Researcher: The target is a phage head closure protein from Clostridiaceae, possibly one domain of it: MGIRLDKIIKIQKHSVEQNENNFETEKWIDFKKFFASINNLYGREFWEAKSQHSEKTINFTIRYSKSLYDELKNKEGTKKYRIAWDNRTFDISFVDNIKYENKWINIKAIER

The starting design is a 68-residue minibinder: NEPDLNKSRLQAVAIIIEVARKMSPKQLRKYIQQIREAAEDQDDEKYKQLLRLAAQIVQQILQQKEQQ

Modelled complex:
Amino acid sequence: MGIRLDKIIKIQKHSVEQNENNFETEKWIDFKKFFASINNLYGREFWEAKSQHSEKTINFTIRYSKSLYDELKNKEGTKKYRIAWDNRTFDISFVDNIKYENKWINIKAIER
Amino acid sequence: NEPDLNKSRLQAVAIIIEVARKMSPKQLRKYIQQIREAAEDQDDEKYKQLLRLAAQIVQQILQQKEQQ
Repeated sequence: MGIRLDKIIKIQKHSVEQNENNFETEKWIDFKKFFASINNLYGREFWEAKSQHSEKTINFTIRYSKSLYDELKNKEGTKKYRIAWDNRTFDISFVDNIKYENKWINIKAIER
Repeated sequence: NEPDLNKSRLQAVAIIIEVARKMSPKQLRKYIQQIREAAEDQDDEKYKQLLRLAAQIVQQILQQKEQQ
């Protein structure tokens, strides 16, 4: 298994604010910070992603957080949140509570 | 189950300390802040308390490096 939570990532939330004259301004606000394991896809998982034109998908593994999982699994939750790490940003495509055991969350994301 | 989670929590703390020993004092000051921020974002109270302990240990590492 070998999950090493040796990186720190930020989960950022999409925010829309209105300024004067009701024009909307969009920004990303730091939401939560987690230790994570960061891995590229390998083998069958890589080739399945490639067939869907998503071969650059990165897997972020964190310890289970009910509050985060509930936010990410909500309708449009993966569009409301992104990952920031090492001055890079990643759009979340899929969130998996591994075996539904509430121990580990895999977040699949694609760098923009 | 709870014994597996405790092992996982302790392993996470050990990794933090391992990483911290390789850092400069400047990197450690930032790392301590990040550990404390991540700790407060955890729902798991045992993991939260272990991360707070890890931050204290890393602070001791920083102090030792600053003495020399």

How does it sit?

Modeller: Binder helices 1 and 2 lie across the target's N-terminal segment and its strand from K32 to F35. The following loop reaches target S65 to S67, and helix 3 touches target F35 and R63. All structures and outcomes here are computed predictions, untested by experiment.

Researcher: The start is our template, the best design so far. Binder Q42, in the loop, rests against target F34. Does Q to R at position 42 raise, lower or preserve binding?

Modeller: It lowers predicted binding sharply, leaving no reliable placement. Arginine may be unwelcome near the positive charge of target K33.

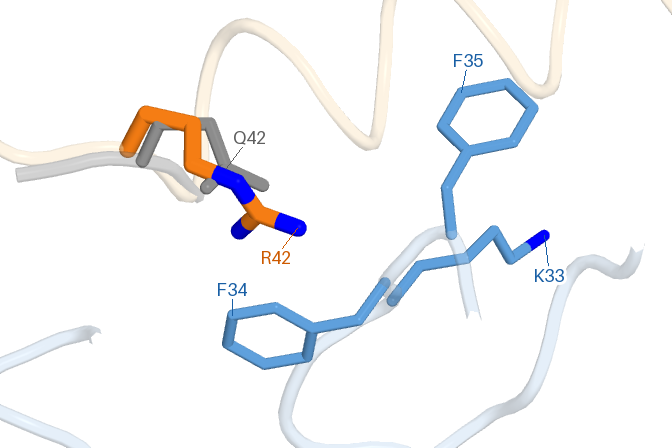
Q to R at position 42, overlaid on the earlier pose near target K33, F34 and F35, with the old side chain gray, the new orange and target residues blue. Only one of the repeated predictions is pictured each time, with dashes for its possible hydrogen bonds; a bond that most other predictions lack is treated as absent in the text.

Researcher: Binder I15, in helix 1, lies against target R4 and D6. With I to N at position 15, would it lose grip?

Modeller: Yes, its modelled grip loosens greatly. Asparagine only grazes target R4 and L5, and binder E18 loses its salt bridge to R4. The site probably needs a nonpolar surface.

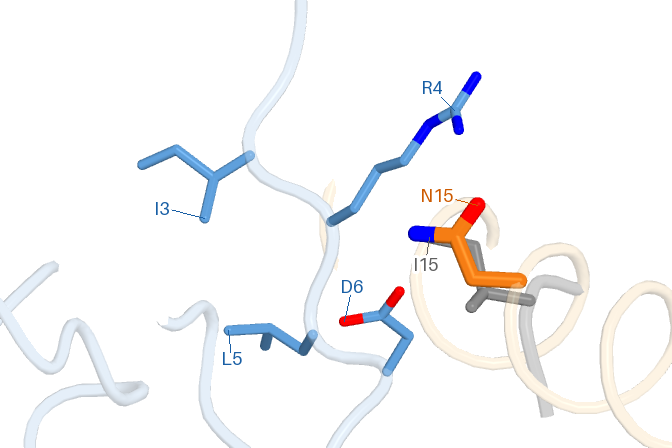
I to N at position 15, beside target I3 through D6.

Researcher: Binder E37, in helix 2, leans on target K33 and forms a salt bridge with it. Does E to N at position 37 retain, exceed or fall short of the template's binding?

Modeller: It falls short in the prediction. Shorter and uncharged, asparagine hardly reaches K33. Contacts shift elsewhere too, so the lost charge pair may be only part of the cost.

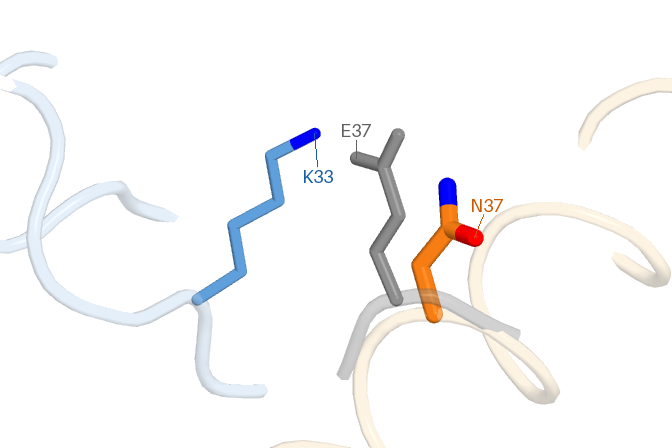
E to N at position 37, beside target K33.

Researcher: Binder L51, in helix 3, touches target F35. Would L to R at position 51 improve our hit?

Modeller: No, it is a large predicted setback, with no dependable binding arrangement. A charged group probably fits poorly among the nonpolar side chains around F35.

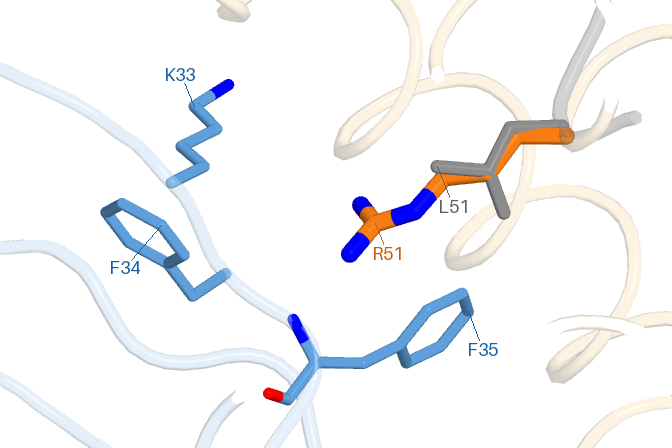
L to R at position 51, near target K33, F34 and F35.

Researcher: Binder D41, in helix 2, contacts target K32 and hydrogen-bonds to the backbone of K33. Does D to W at position 41 weaken the interaction?

Modeller: Yes, the computed interaction weakens greatly, and the binder's position becomes uncertain. Tryptophan adds bulk and removes a negative charge beside two lysines; either could matter.

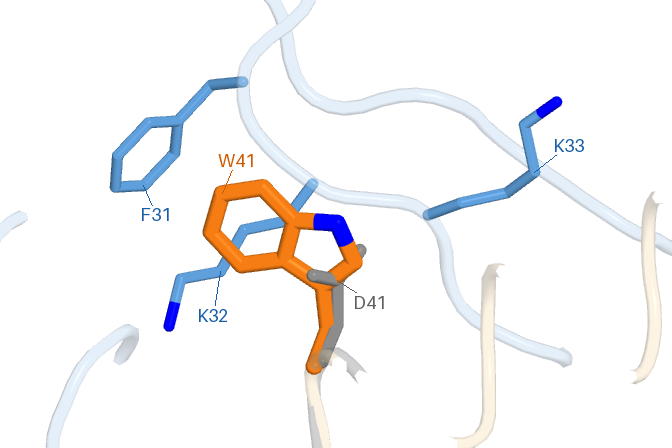
D to W at position 41, overlaid on the earlier pose near target F31, K32 and K33.

Researcher: Binder Y31, in helix 2, sits against target I8 and F35. Which way does Y to V at position 31 shift affinity?

Modeller: Steeply downward in the prediction, with no convincing complex. Valine is probably too short to cover what the ring does.

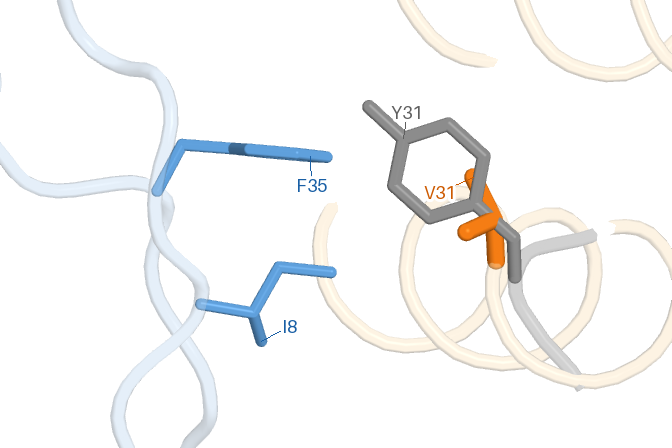
Y to V at position 31, overlaid on the earlier pose near target I8 and F35.

Researcher: Binder L5, early in helix 1, touches target K103. Does L to M at position 5 raise, lower or preserve binding?

Modeller: It raises predicted binding, and this variant becomes the template. Methionine touches the same lysine, so the contacts don't explain the gain, though its flexibility may ease the fit.

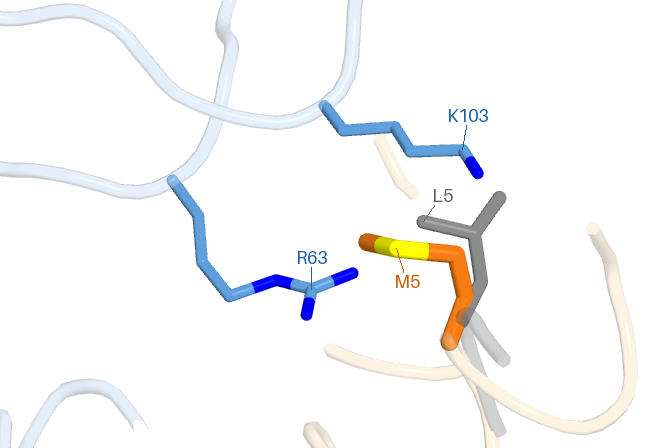
L to M at position 5, near target R63 and K103.

Researcher: With M5 in place, binder D41 still meets target K32 and the K33 backbone. Would D to W at position 41 lose grip here?

Modeller: Yes, the expected grip is again far looser. Tryptophan rests on target K33 without the backbone hydrogen bond, and binder D43 loses its bonds to target S65 and K66. The ring seems to disturb the neighbouring loop.

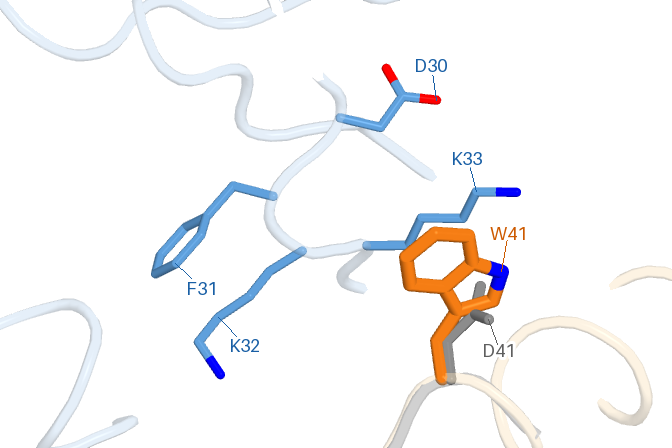
D to W at position 41, with the old binder overlaid on the new pose, near target D30 through K33.

Researcher: Binder E18, in helix 1, forms a salt bridge with target R4. Does E to K at position 18 retain, exceed or fall short of the template's binding?

Modeller: It roughly retains it in the model, and the template stays. Lysine makes no lasting target contact, while other contacts rearrange. That salt bridge appears dispensable.

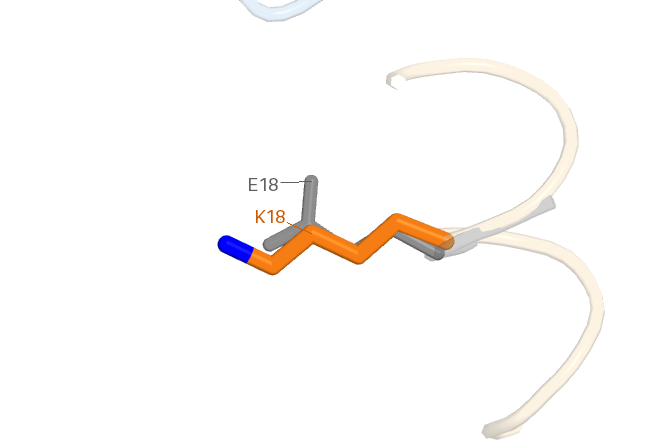
E to K at position 18, with the old binder overlaid on the new pose and no target residue close enough to draw.

Researcher: Binder D43, in the loop, hydrogen-bonds to the target's S65 and S67 and the backbone of K66 and S67. Would D to G at position 43 improve our hit?

Modeller: No, a severe setback is predicted, with no trustworthy placement. Glycine has no side chain to accept those bonds and may also loosen the loop.

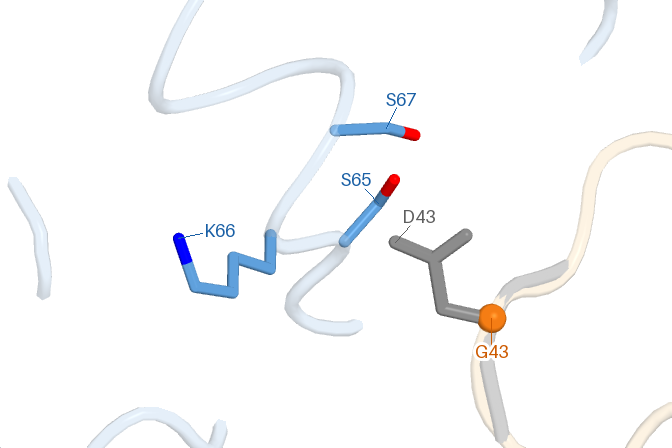
D to G at position 43, overlaid on the earlier pose near target S65, K66 and S67.

Researcher: Back to binder D41, against target K32 and the K33 backbone. Does D to N at position 41 weaken the interaction?

Modeller: Yes, the modelled interaction is much weaker. Yet asparagine keeps both contacts and adds target F34. Since it resembles aspartate in size, the likely loss is the negative charge, which tryptophan also lacks.

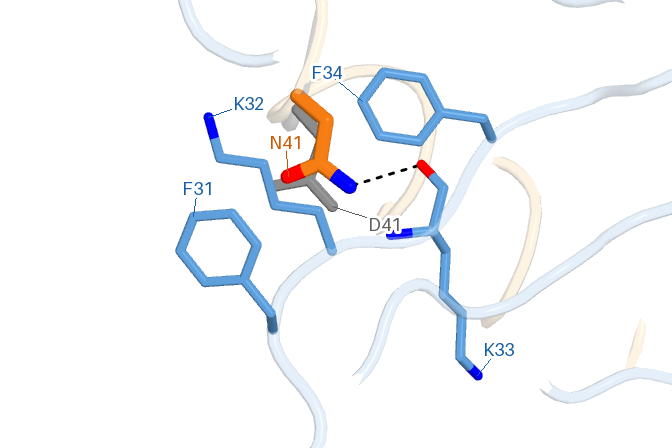
D to N at position 41, beside target F31 through F34.

Researcher: Binder S8, in helix 1, hydrogen-bonds to target R63. Which way does S to F at position 8 shift affinity?

Modeller: Upward; predicted affinity rises, and F8 joins M5 in the template. The ring nestles against target L5, R63 and W104, and binder M5 now reaches R63 and W104 too, although binder Y31 leaves target F35. Covering this patch apparently outweighs the lost hydrogen bond.

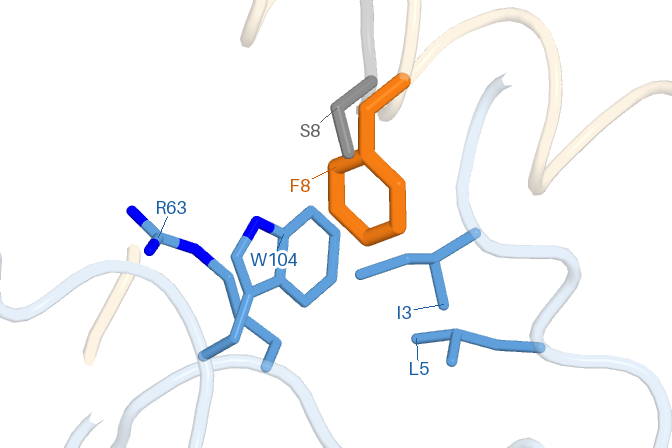
S to F at position 8, among target I3, L5, R63 and W104.

Researcher: Binder I15 still lies on target R4 and D6. Does I to T at position 15 raise, lower or preserve binding?

Modeller: It lowers predicted binding. Threonine keeps both contacts, but binder M5 slips off target K103 and W104. As with asparagine, a smaller, polar side chain seems to seat helix 1 less well.

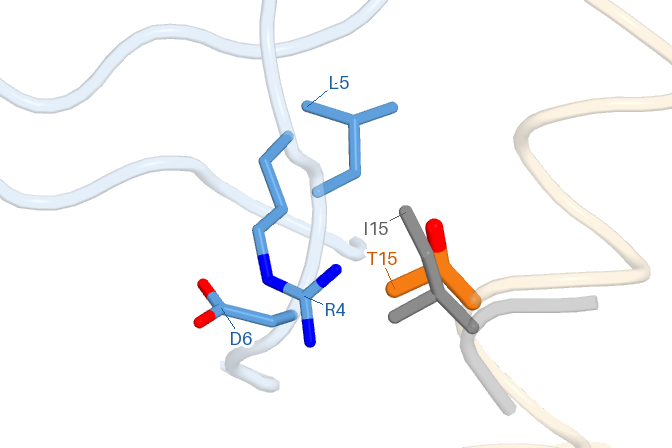
I to T at position 15, beside target R4, L5 and D6.

Researcher: Binder D44, in the loop, presses against target R63 and pairs with its charge. With D to Y at position 44, would it lose grip?

Modeller: Yes, the computed grip loosens drastically, and no clear binding position emerges. Tyrosine cannot make the salt bridge and may crowd the site.

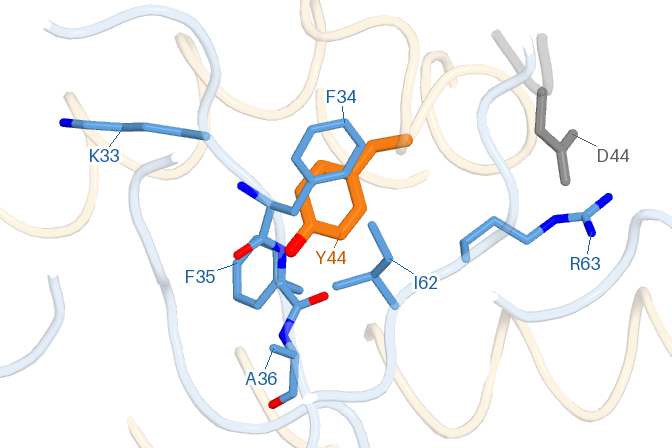
D to Y at position 44, overlaid on the earlier pose near target K33 through A36, I62 and R63.

Researcher: Binder I15 contacts target R4 and D6, and binder Y31 contacts target I8. Does I to V at position 15 with Y to F at position 31 retain, exceed or fall short of the template's binding?

Modeller: It about retains it in the prediction, so neither substitution is carried forward. Valine keeps R4 and D6, F31 touches target I8 and F35, and binder F8 loses target R63. Preserving nonpolar branching at 15 and a ring at 31 may suffice, though their effects can't be separated.

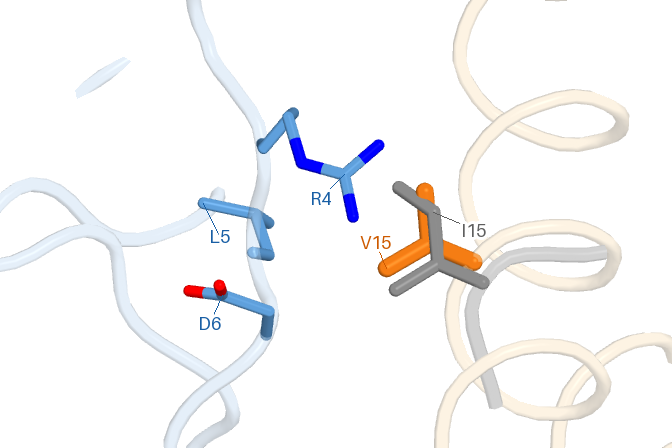
I to V at position 15, beside target R4, L5 and D6.

Researcher: Binder I35, in helix 2, rests on target F35. Would I to P at position 35 improve our hit?

Modeller: No, it is a major predicted setback. Proline still touches F35, but binder M5 and F8 lose some target contacts and helix 1 gains others. Proline probably distorts helix 2, with effects across the interface.

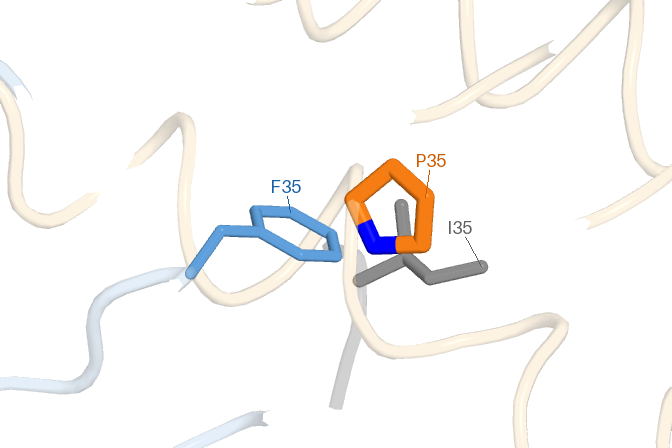
I to P at position 35, beside target F35.

Researcher: In helix 1, binder D4 has no stable target contact, and binder R9 sits near the like charge of target R63. Does D to E at position 4 with R to Y at position 9 weaken the interaction?

Modeller: No, the predicted interaction tightens, and both substitutions enter the template. The longer E4 hydrogen-bonds to target W104, while Y9 just brushes R63 and carries no repelling charge. Either or both could account for the gain.

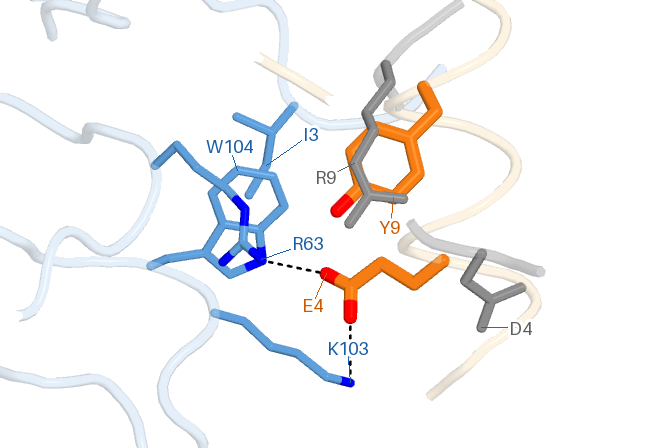
D to E at position 4 and R to Y at position 9, near target I3, R63, K103 and W104.

Researcher: Which design is best overall?

Modeller: That last variant, carrying E4, M5, F8 and Y9, has a confidently modelled interface and is predicted to bind far better than the start: NEPEMNKFYLQAVAIIIEVARKMSPKQLRKYIQQIREAAEDQDDEKYKQLLRLAAQIVQQILQQKEQQ

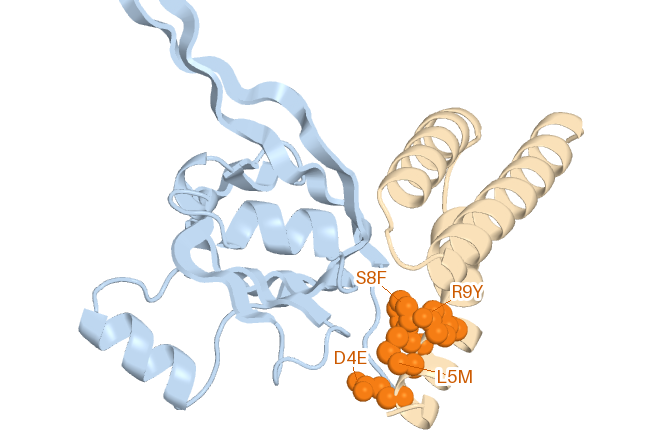
The final complex, with the target pale blue, the binder pale orange and side chains that differ from the start as orange spheres.

Researcher: What does this target want from a binder?

Modeller: The predictions favor acidic side chains facing its basic and hydrogen-bonding sites: binder E37 and D41 by target K32 and K33, D43 at target S65 to S67, and D44 at target R63. They also favor nonpolar cover, with binder I35 and L51 on target F35, a ring at 31 on target I8, and a branched hydrocarbon at 15.

The predicted gains all come early in helix 1, facing target R63, K103 and W104: methionine at 5, an aromatic ring at 8, and E4 together with Y9. Binder position 18 tolerates charge reversal. The predictions argue against arginine at 42 or 51, polar residues at 15, a small side chain at 31, proline at 35, and removing the acids at 37, 41, 43 or 44.